Student: The target is a 2'-5' RNA ligase family protein from Microbacteriaceae: MKHMVIVAPLEPLTVGESFVVPKFPLHMTLLPPFRVECDWLELSAVVEAIADGTGCLVVDVVGQEGFGPGGGIMVSLVRATDSLLNVHLGLTEALRPLGWTAQEADYNGSGFRPHITGNNEEQVLRGQHFILGEMAIVEMLDLPTVRATYQLSGEGGPTE

The starting design is a 63-residue minibinder: MARRRFLAGLTEKRYKERLRLSAERMRRHLEEATSPEERERIIEVFARPFEILLDMYLAHLES

Co-folded model of the target and the binder:
Amino acid sequence: MKHMVIVAPLEPLTVGESFVVPKFPLHMTLLPPFRVECDWLELSAVVEAIADGTGCLVVDVVGQEGFGPGGGIMVSLVRATDSLLNVHLGLTEALRPLGWTAQEADYNGSGFRPHITGNNEEQVLRGQHFILGEMAIVEMLDLPTVRATYQLSGEGGPTE
Amino acid sequence: MARRRFLAGLTEKRYKERLRLSAERMRRHLEEATSPEERERIIEVFARPFEILLDMYLAHLES
Repeated sequence: MKHMVIVAPLEPLTVGESFVVPKFPLHMTLLPPFRVECDWLELSAVVEAIADGTGCLVVDVVGQEGFGPGGGIMVSLVRATDSLLNVHLGLTEALRPLGWTAQEADYNGSGFRPHITGNNEEQVLRGQHFILGEMAIVEMLDLPTVRATYQLSGEGGPTE
Repeated sequence: MARRRFLAGLTEKRYKERLRLSAERMRRHLEEATSPEERERIIEVFARPFEILLDMYLAHLES
């Protein structure tokens, strides 16, 4: 239960779905890989409450960049709006009492840079625009596995 | 210190709606519980989501 990521996928995910990392569906990472010191019920209840207060996420792709050591992970950069930064920071603050620790501190907090991580079959390009209505918790096992999905039903109203 | 710093605000109408949904989720867990110990744990766990929703309403009032 301990190594997780929270994402907004471009297409709906199914709880229990697993995939190999190069085929990880297109998504925007909201909370980079992390651990918590709580059980599943506690983690899911807190994330659910954040999702309840979060509206649909507007994504504008503004460029591409290499992330990670040596810049080997190509990502599509997303315009860093206040709403995206606040959902990220809201998640970190809500999870902090549960013993939240980031796997890569440099990509969290003031270092958070919203982006879409591509896979070996697909990427998104500068100028593309999306409205994302789902948030998901993915457990990073030998095969990443979807543990929960949440509809983003906050201020922005319903989306597809 | 930064209790509500990064939380989105909820209007009173939306706070009532989300509170009802969270309470409904808690009710479903309580209805499925099979022991007093499990029920007590569910109550303790759901106190956190209720606090978060309340803080979102309070953030709205402070805006």

How does it sit?

Tutor: Every structure and binding change here is a computer prediction, not a laboratory measurement. The binder's first helix rests Phe6 on target Leu89 and Glu93. Its second pairs Arg25 with target Glu48 and Asp52. Its third lays Val45, Pro49, Ile52 and Met56 along the target helix running from Leu41 to Gly53.

Student: Is the binder worse with arginine in place of its Phe6 and glutamate in place of its Arg14?

Tutor: Phe6 lies on target Leu89 and Glu93, and Arg14 on target Glu155. Yes, predicted binding is far worse. No reliable pose emerges, but losing an aromatic contact may contribute.

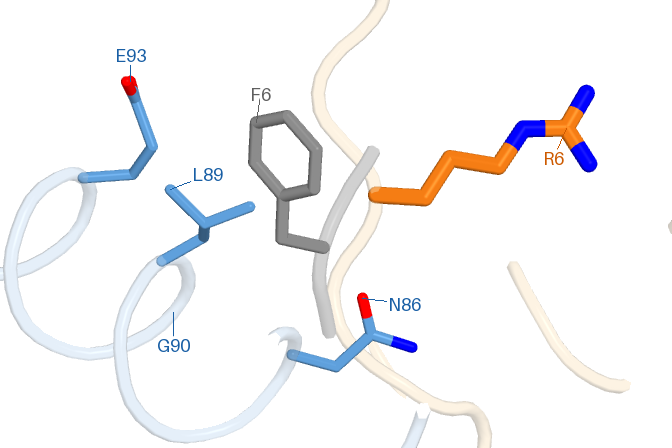
Arginine (orange) in place of Phe6 (gray), overlaid on the starting pose, with target Leu89 and Glu93 in blue. These views use one predicted model apiece and draw its polar contacts as dashes; only those that persist from model to model count as bonds in the text.

Student: Any binding penalty from histidine in place of Arg18 and phenylalanine in place of Val45?

Tutor: Arg18 hydrogen-bonds to target Asp52 and Ser153, while Val45 meets target Leu41 and Glu42. Yes, a large predicted penalty. The pose is uncertain; lost reach or added bulk could be responsible.

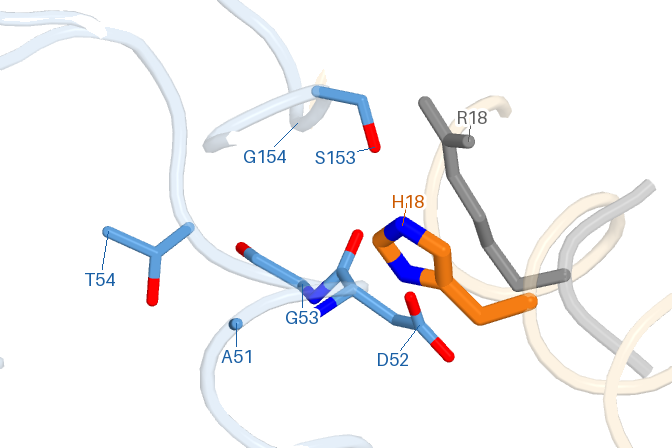
Histidine in place of Arg18, overlaid on the starting pose near target Asp52 and Ser153.

Student: Would valine in place of Leu10 and serine in place of Arg41 improve our hit?

Tutor: Leu10 grazes target Gly53, and Arg41 forms salt bridges with target Asp39 and Glu42. No, a large predicted setback, without a dependable pose. Serine cannot make those bridges, which may matter.

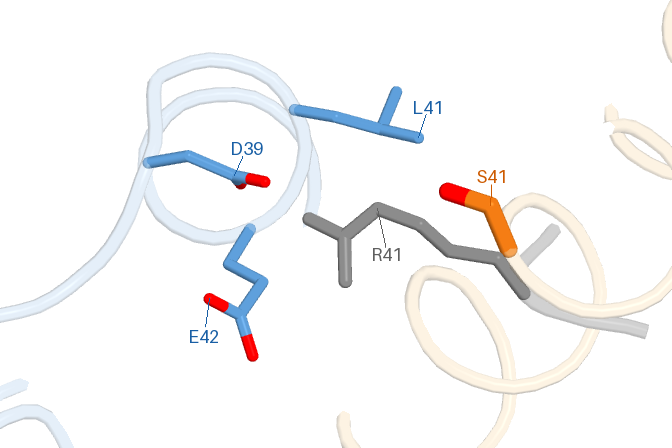
Serine in place of Arg41, overlaid on the starting pose near target Asp39 and Glu42.

Student: Does recognition improve with valine in place of Leu7, lysine in place of Arg25 and alanine in place of Val45?

Tutor: Leu7 brushes target Ile50, Arg25 bridges target Glu48 and Asp52, and Val45 meets target Leu41. No, predicted recognition worsens. Placement is unclear, though lysine may span two acids less well.

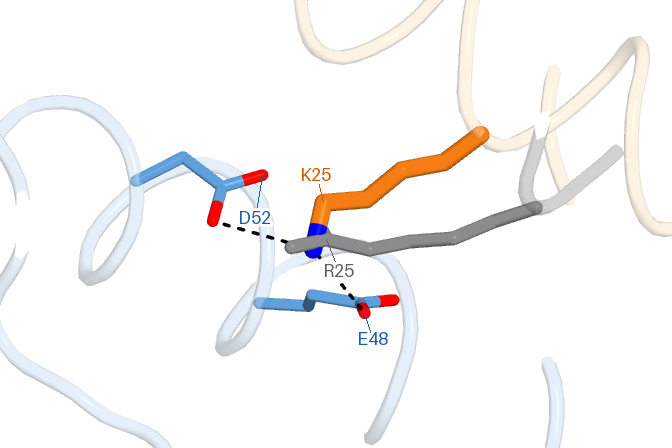
Lysine in place of Arg25, with target Glu48 and Asp52.

Student: Is binding worse with phenylalanine in place of Arg14 and tyrosine in place of Arg18?

Tutor: These arginines touch target Glu155, Asp52 and Ser153. Yes, it is predicted to be worse. The pose is unresolved; removing positive charge beside acids is one possible cause.

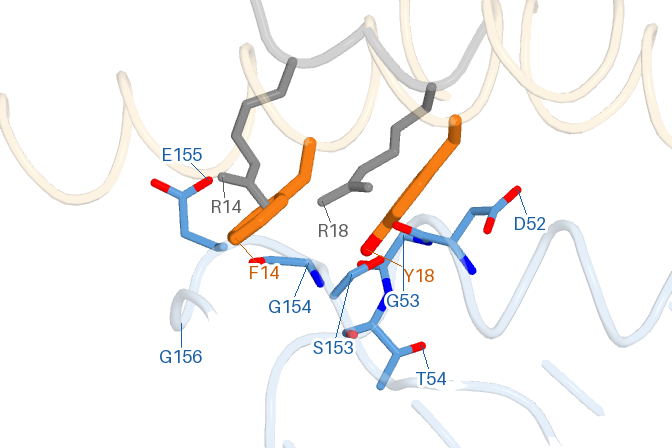
Phenylalanine in place of Arg14 and tyrosine in place of Arg18, overlaid on the starting pose near target Asp52 and Glu155.

Student: Any penalty from methionine in place of Phe6, arginine in place of Ala8 and leucine in place of Val45?

Tutor: Phe6 covers target Leu89, Ala8 skims target Gly53, and Val45 meets target Leu41. Yes, a large computed penalty. With three mutations and no trustworthy pose, the cause stays open.

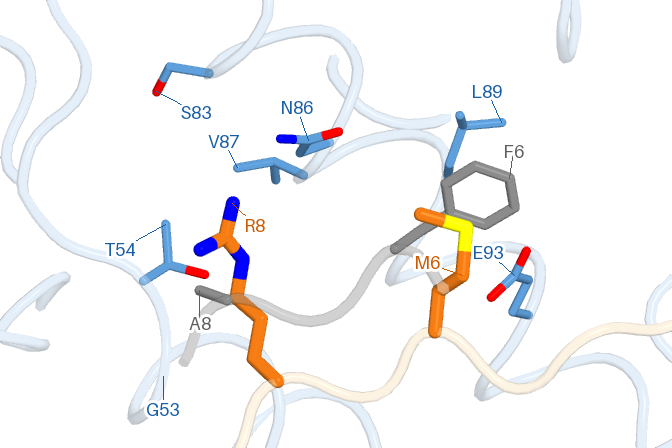
Methionine in place of Phe6 and arginine in place of Ala8, with target Gly53, Leu89 and Glu93.

Student: Would lysine in place of Arg18 and threonine in place of Val45 improve our hit?

Tutor: Arg18 bonds to the target backbone at Asp52 and Ser153; Val45 contacts target Leu41 and Glu42. No, a predicted setback, with uncertain placement. Keeping charge at one site and shape at the other seems insufficient.

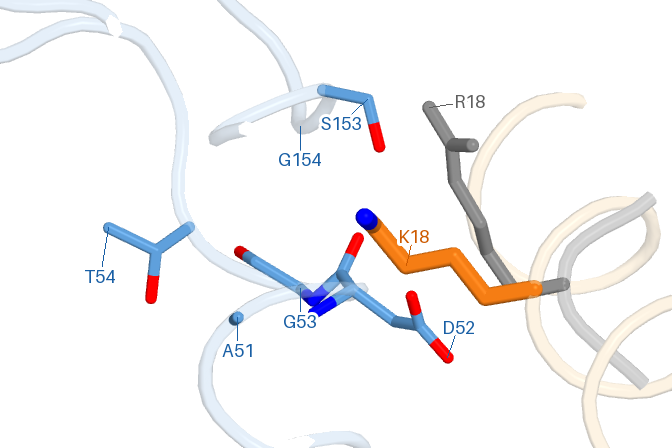
Lysine in place of Arg18, overlaid on the starting pose near target Asp52 and Ser153.

Student: Do glutamate in place of Arg14 and glycine in place of Ala47 improve recognition?

Tutor: Arg14 touches target Glu155; Ala47 has no lasting contact. No, modelled recognition worsens. There is no firm pose, but glutamate might repel the target's acids, and glycine might loosen the binder's helix.

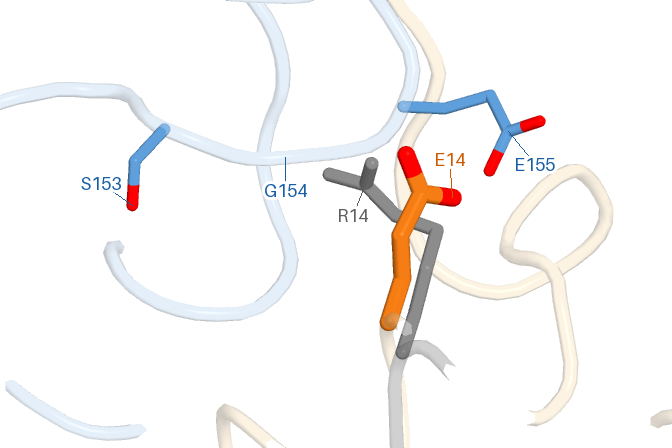
Glutamate in place of Arg14, overlaid on the starting pose near target Glu155.

Student: Is the binder worse with serine in place of Gly9 and serine in place of Ala23?

Tutor: Neither original residue steadily touches the target. No, it is predicted to bind far better, and this mutant becomes the parent sequence. Ser9 just reaches target Asn86, while Ser23 makes no lasting contact. The binder shifts, gaining salt bridges from Arg3 to target Glu93 and from Arg5 to target Asp82, while some packing, including Arg18 against target Asp52, disappears. Replacing glycine may steady the first helix, but neither serine can be credited alone.

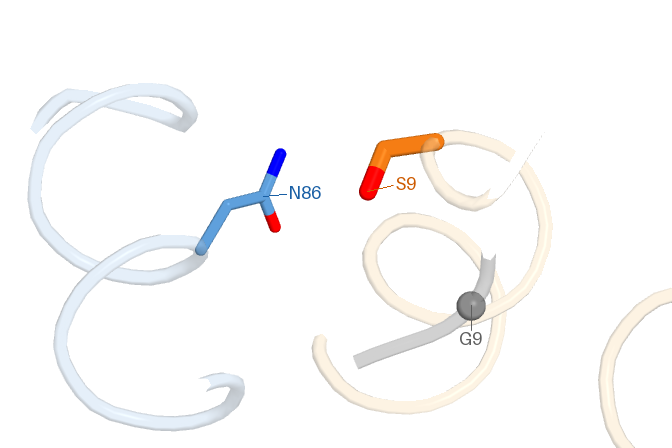
Serine in place of Gly9 near target Asn86, with the old binder overlaid on the new pose.

Student: Any penalty from serine in place of Lys13 and isoleucine in place of Arg18?

Tutor: Lys13 has no steady partner; Arg18 now hydrogen-bonds to the target backbone at Ala49 and Ile50. Yes, a large predicted penalty. Ile18 touches target Ala49, Asp52 and Gly53, but the binder moves and Phe6 leaves target Leu89 and Glu93 for Ile50. That displacement may be the cost.

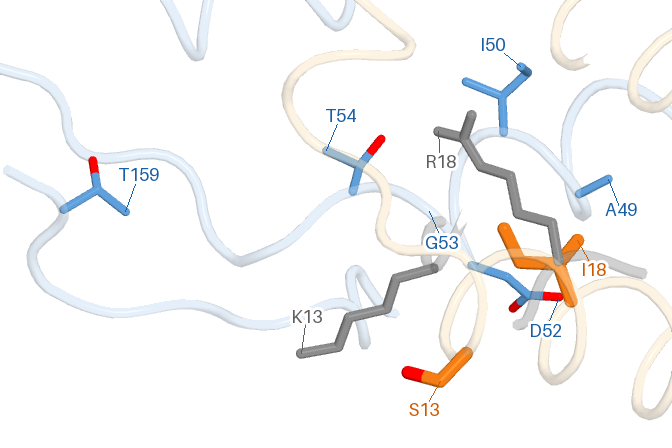
Serine in place of Lys13 and isoleucine in place of Arg18, with target Ala49, Asp52 and Gly53.

Student: Would arginine in place of Leu21 and leucine in place of Met56 improve on the parent sequence?

Tutor: Leu21 rests on target Asp52, and Met56 on target Ile50 and Ala94. No, a large predicted setback. No reliable pose results; branched leucine may fit poorly where flexible methionine sits.

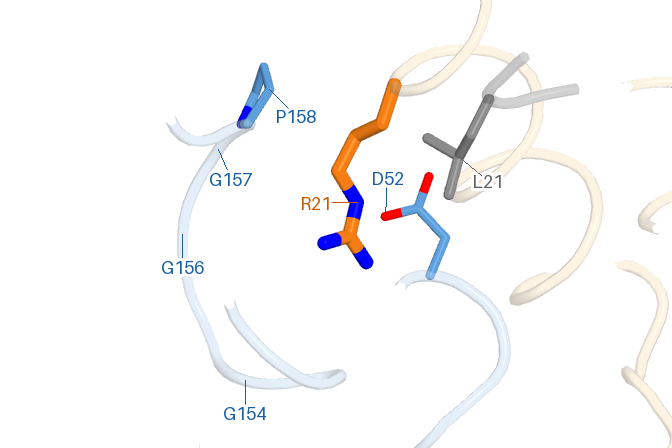
Arginine in place of Leu21, with target Asp52 and Pro158.

Student: Does recognition improve with glycine in place of Arg41 and methionine in place of Leu53?

Tutor: Arg41 pairs with target Asp39, and Leu53 lies against target Ala49. No, computed recognition worsens greatly. The pose is uncertain, though losing Arg41's salt bridge is again a suspect.

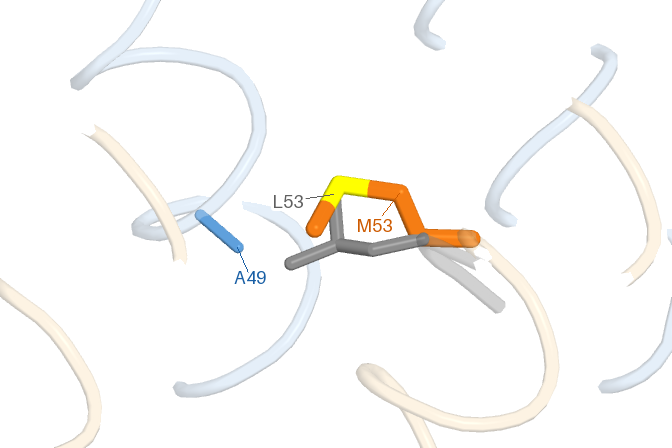
Methionine in place of Leu53, overlaid on the parent pose near target Ala49.

Student: Is binding worse with arginine in place of Lys13 and isoleucine in place of Pro49?

Tutor: Lys13 lacks steady contact; Pro49 sits on target Ala45 and Val46. Yes, predicted binding is far worse. Arg13 finds no partner, Ile49 keeps only target Val46, and the binder shifts, taking Phe6 off target Asn86 and Gly90. Isoleucine's branching near the backbone may disturb the seating.

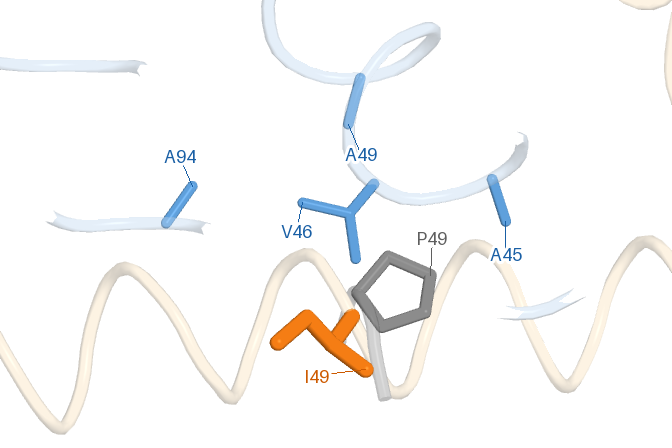
Isoleucine in place of Pro49, with target Ala45 and Val46.

Student: Any penalty from histidine in place of Arg3, lysine in place of Arg5 and glutamine in place of Arg18?

Tutor: These arginines respectively engage the target's Glu93, Asp82 and backbone at Ala49 and Ile50. Yes, a large predicted penalty, with placement unresolved. Less positive charge may suit this acidic surface poorly.

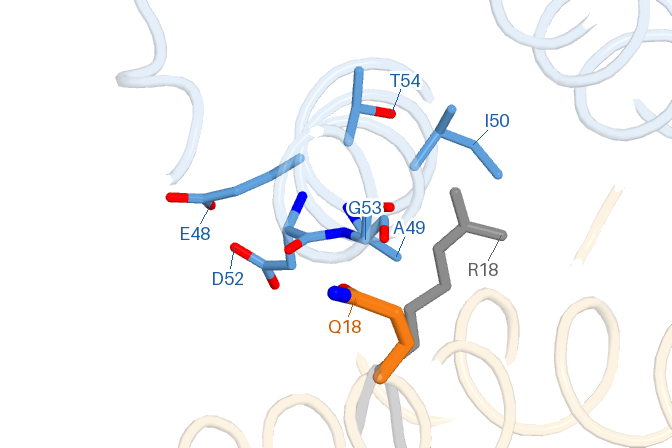
Glutamine in place of Arg18, overlaid on the parent pose near target Ala49 and Ile50.

Student: Would tyrosine in place of Phe6, valine in place of Lys13 and threonine in place of Met56 improve our hit?

Tutor: Phe6 nestles among target Asn86, Leu89, Gly90 and Glu93, Lys13 is unengaged, and Met56 meets target Ile50 and Ala94. No, a large modelled setback, without a firm pose. The ring's hydroxyl may not fit, or threonine may be too short.

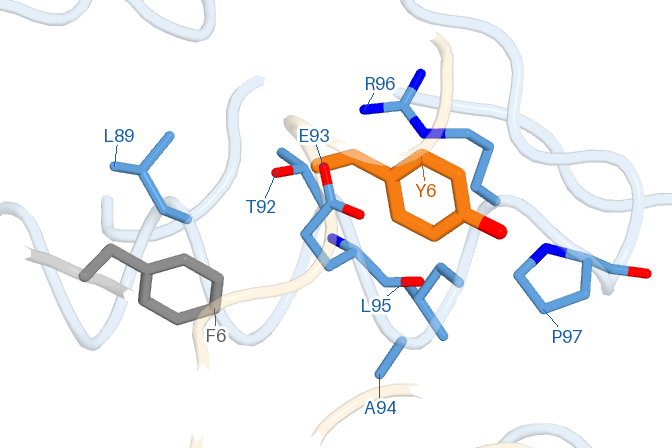
Tyrosine in place of Phe6, overlaid on the parent pose near target Leu89 and Glu93.

Student: Do tyrosine in place of Arg14 and isoleucine in place of Leu53 improve recognition?

Tutor: Arg14 hydrogen-bonds to target Gly53's backbone; Leu53 covers target Ala49. No, predicted recognition worsens greatly. Tyr14 meets target Pro158, Ile53 only grazes target Ala49, and Arg5 loses target Asp82. Looser packing on the target helix may contribute.

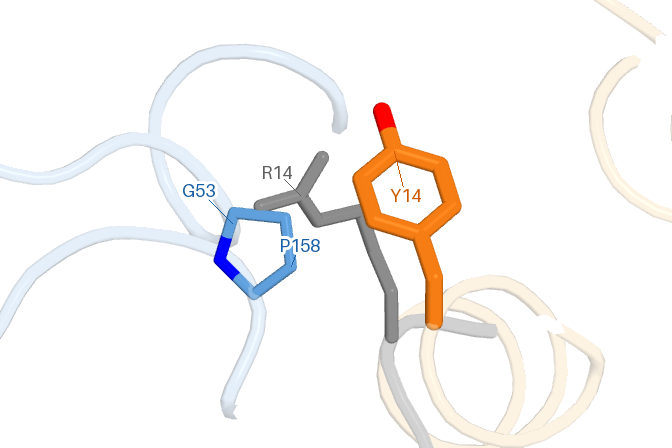
Tyrosine in place of Arg14, with target Gly53 and Pro158.

Student: Is the binder worse with arginine in place of Phe6, tyrosine in place of Phe46 and valine in place of Pro49?

Tutor: Phe6 occupies the patch around target Leu89, Phe46 has no steady contact, and Pro49 touches target Ala45 and Val46. Yes, far worse in the prediction. Val49 keeps both partners and Tyr46 reaches target Ala45, but Arg6 holds nothing steadily. Losing the Phe6 ring is a likely cause, though it is not isolated.

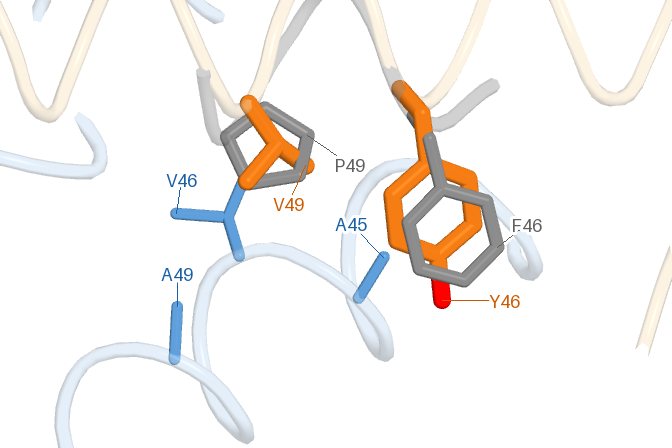
Tyrosine in place of Phe46 and valine in place of Pro49, with target Ala45 and Val46.

Student: Any penalty from glutamine in place of Thr11, valine in place of Arg14 and leucine in place of Pro49?

Tutor: Thr11 is unengaged, Arg14 bonds to target Gly53, and Pro49 meets target Ala45 and Val46. None is predicted, and no bonus either, so the parent sequence stays. Gln11 remains free, Val14 brushes target Gly53 and Glu155, and Leu49 adds target Ala49. That packing and a new bridge from Arg41 to target Glu42 may offset the loss of the Arg3 and Arg5 salt bridges.

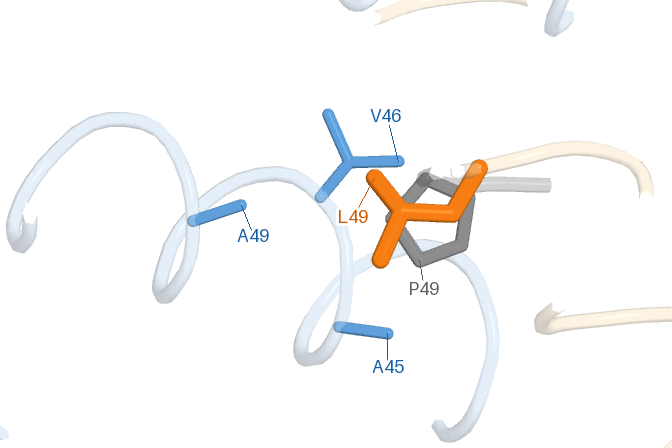
Leucine in place of Pro49, with target Ala45, Val46 and Ala49.

Student: Would threonine in place of Glu17, methionine in place of Arg18 and arginine in place of Leu21 improve our hit?

Tutor: Glu17 has no steady partner, Arg18 bonds to the target backbone at Ala49 and Ile50, and Leu21 touches target Asp52. Yes, a predicted improvement, and this mutant becomes the parent sequence. Met18 lies on target Ala49, Asp52 and Gly53; Arg21 rests against that aspartate and Thr17 grazes it. Elsewhere, binder Ala2 gains target Leu89.

Removing an acid near target Asp52 while keeping an arginine nearby may help. Yet Arg21 also appears in a much poorer mutant, and Ile18 touches the same residues as Met18, so contacts alone don't explain the gain.

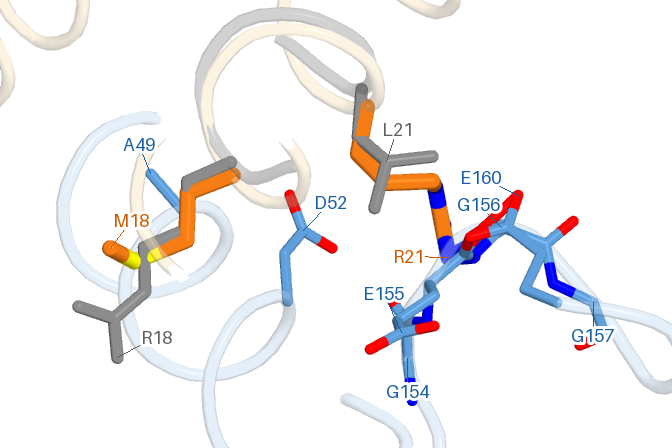
Methionine in place of Arg18 and arginine in place of Leu21, with target Ala49 and Asp52.

Student: Which design is best overall?

Tutor: The one carrying Ser9, Thr17, Met18, Arg21 and Ser23, predicted to bind far better than the start: MARRRFLASLTEKRYKTMLRRSSERMRRHLEEATSPEERERIIEVFARPFEILLDMYLAHLES

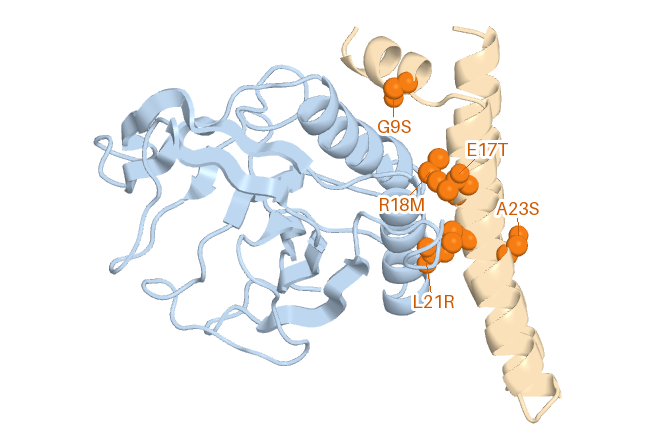
The final complex, with the target pale blue, the binder pale orange and side chains that differ from the start as orange spheres.

Student: What does this target want from a binder?

Tutor: The predictions favor a nonpolar center edged with positive charge. Binder Phe6 covers the patch around target Leu89 and Gly90. Binder Met18, Val45, Pro49, Ile52, Leu53 and Met56 cover a surface that includes target Leu41, Ala45, Val46, Ala49 and Ala94. Around them, Arg3 pairs with target Glu93, Arg5 with target Asp82, Arg25 with target Glu48 and Asp52, and Arg41 with target Asp39.

In the binder, they also favor Ser9 with Ser23, and Thr17 with Met18 and Arg21, each as a set. They disfavor mutants that replace Phe6, Val45, Leu53 or Met56, remove Arg41's charge, or put glutamate at position 14. Position 49 tolerates leucine in one combination, whereas mutants with isoleucine or valine there fare badly. Since every mutant combines mutations, each single-position lesson remains an inference.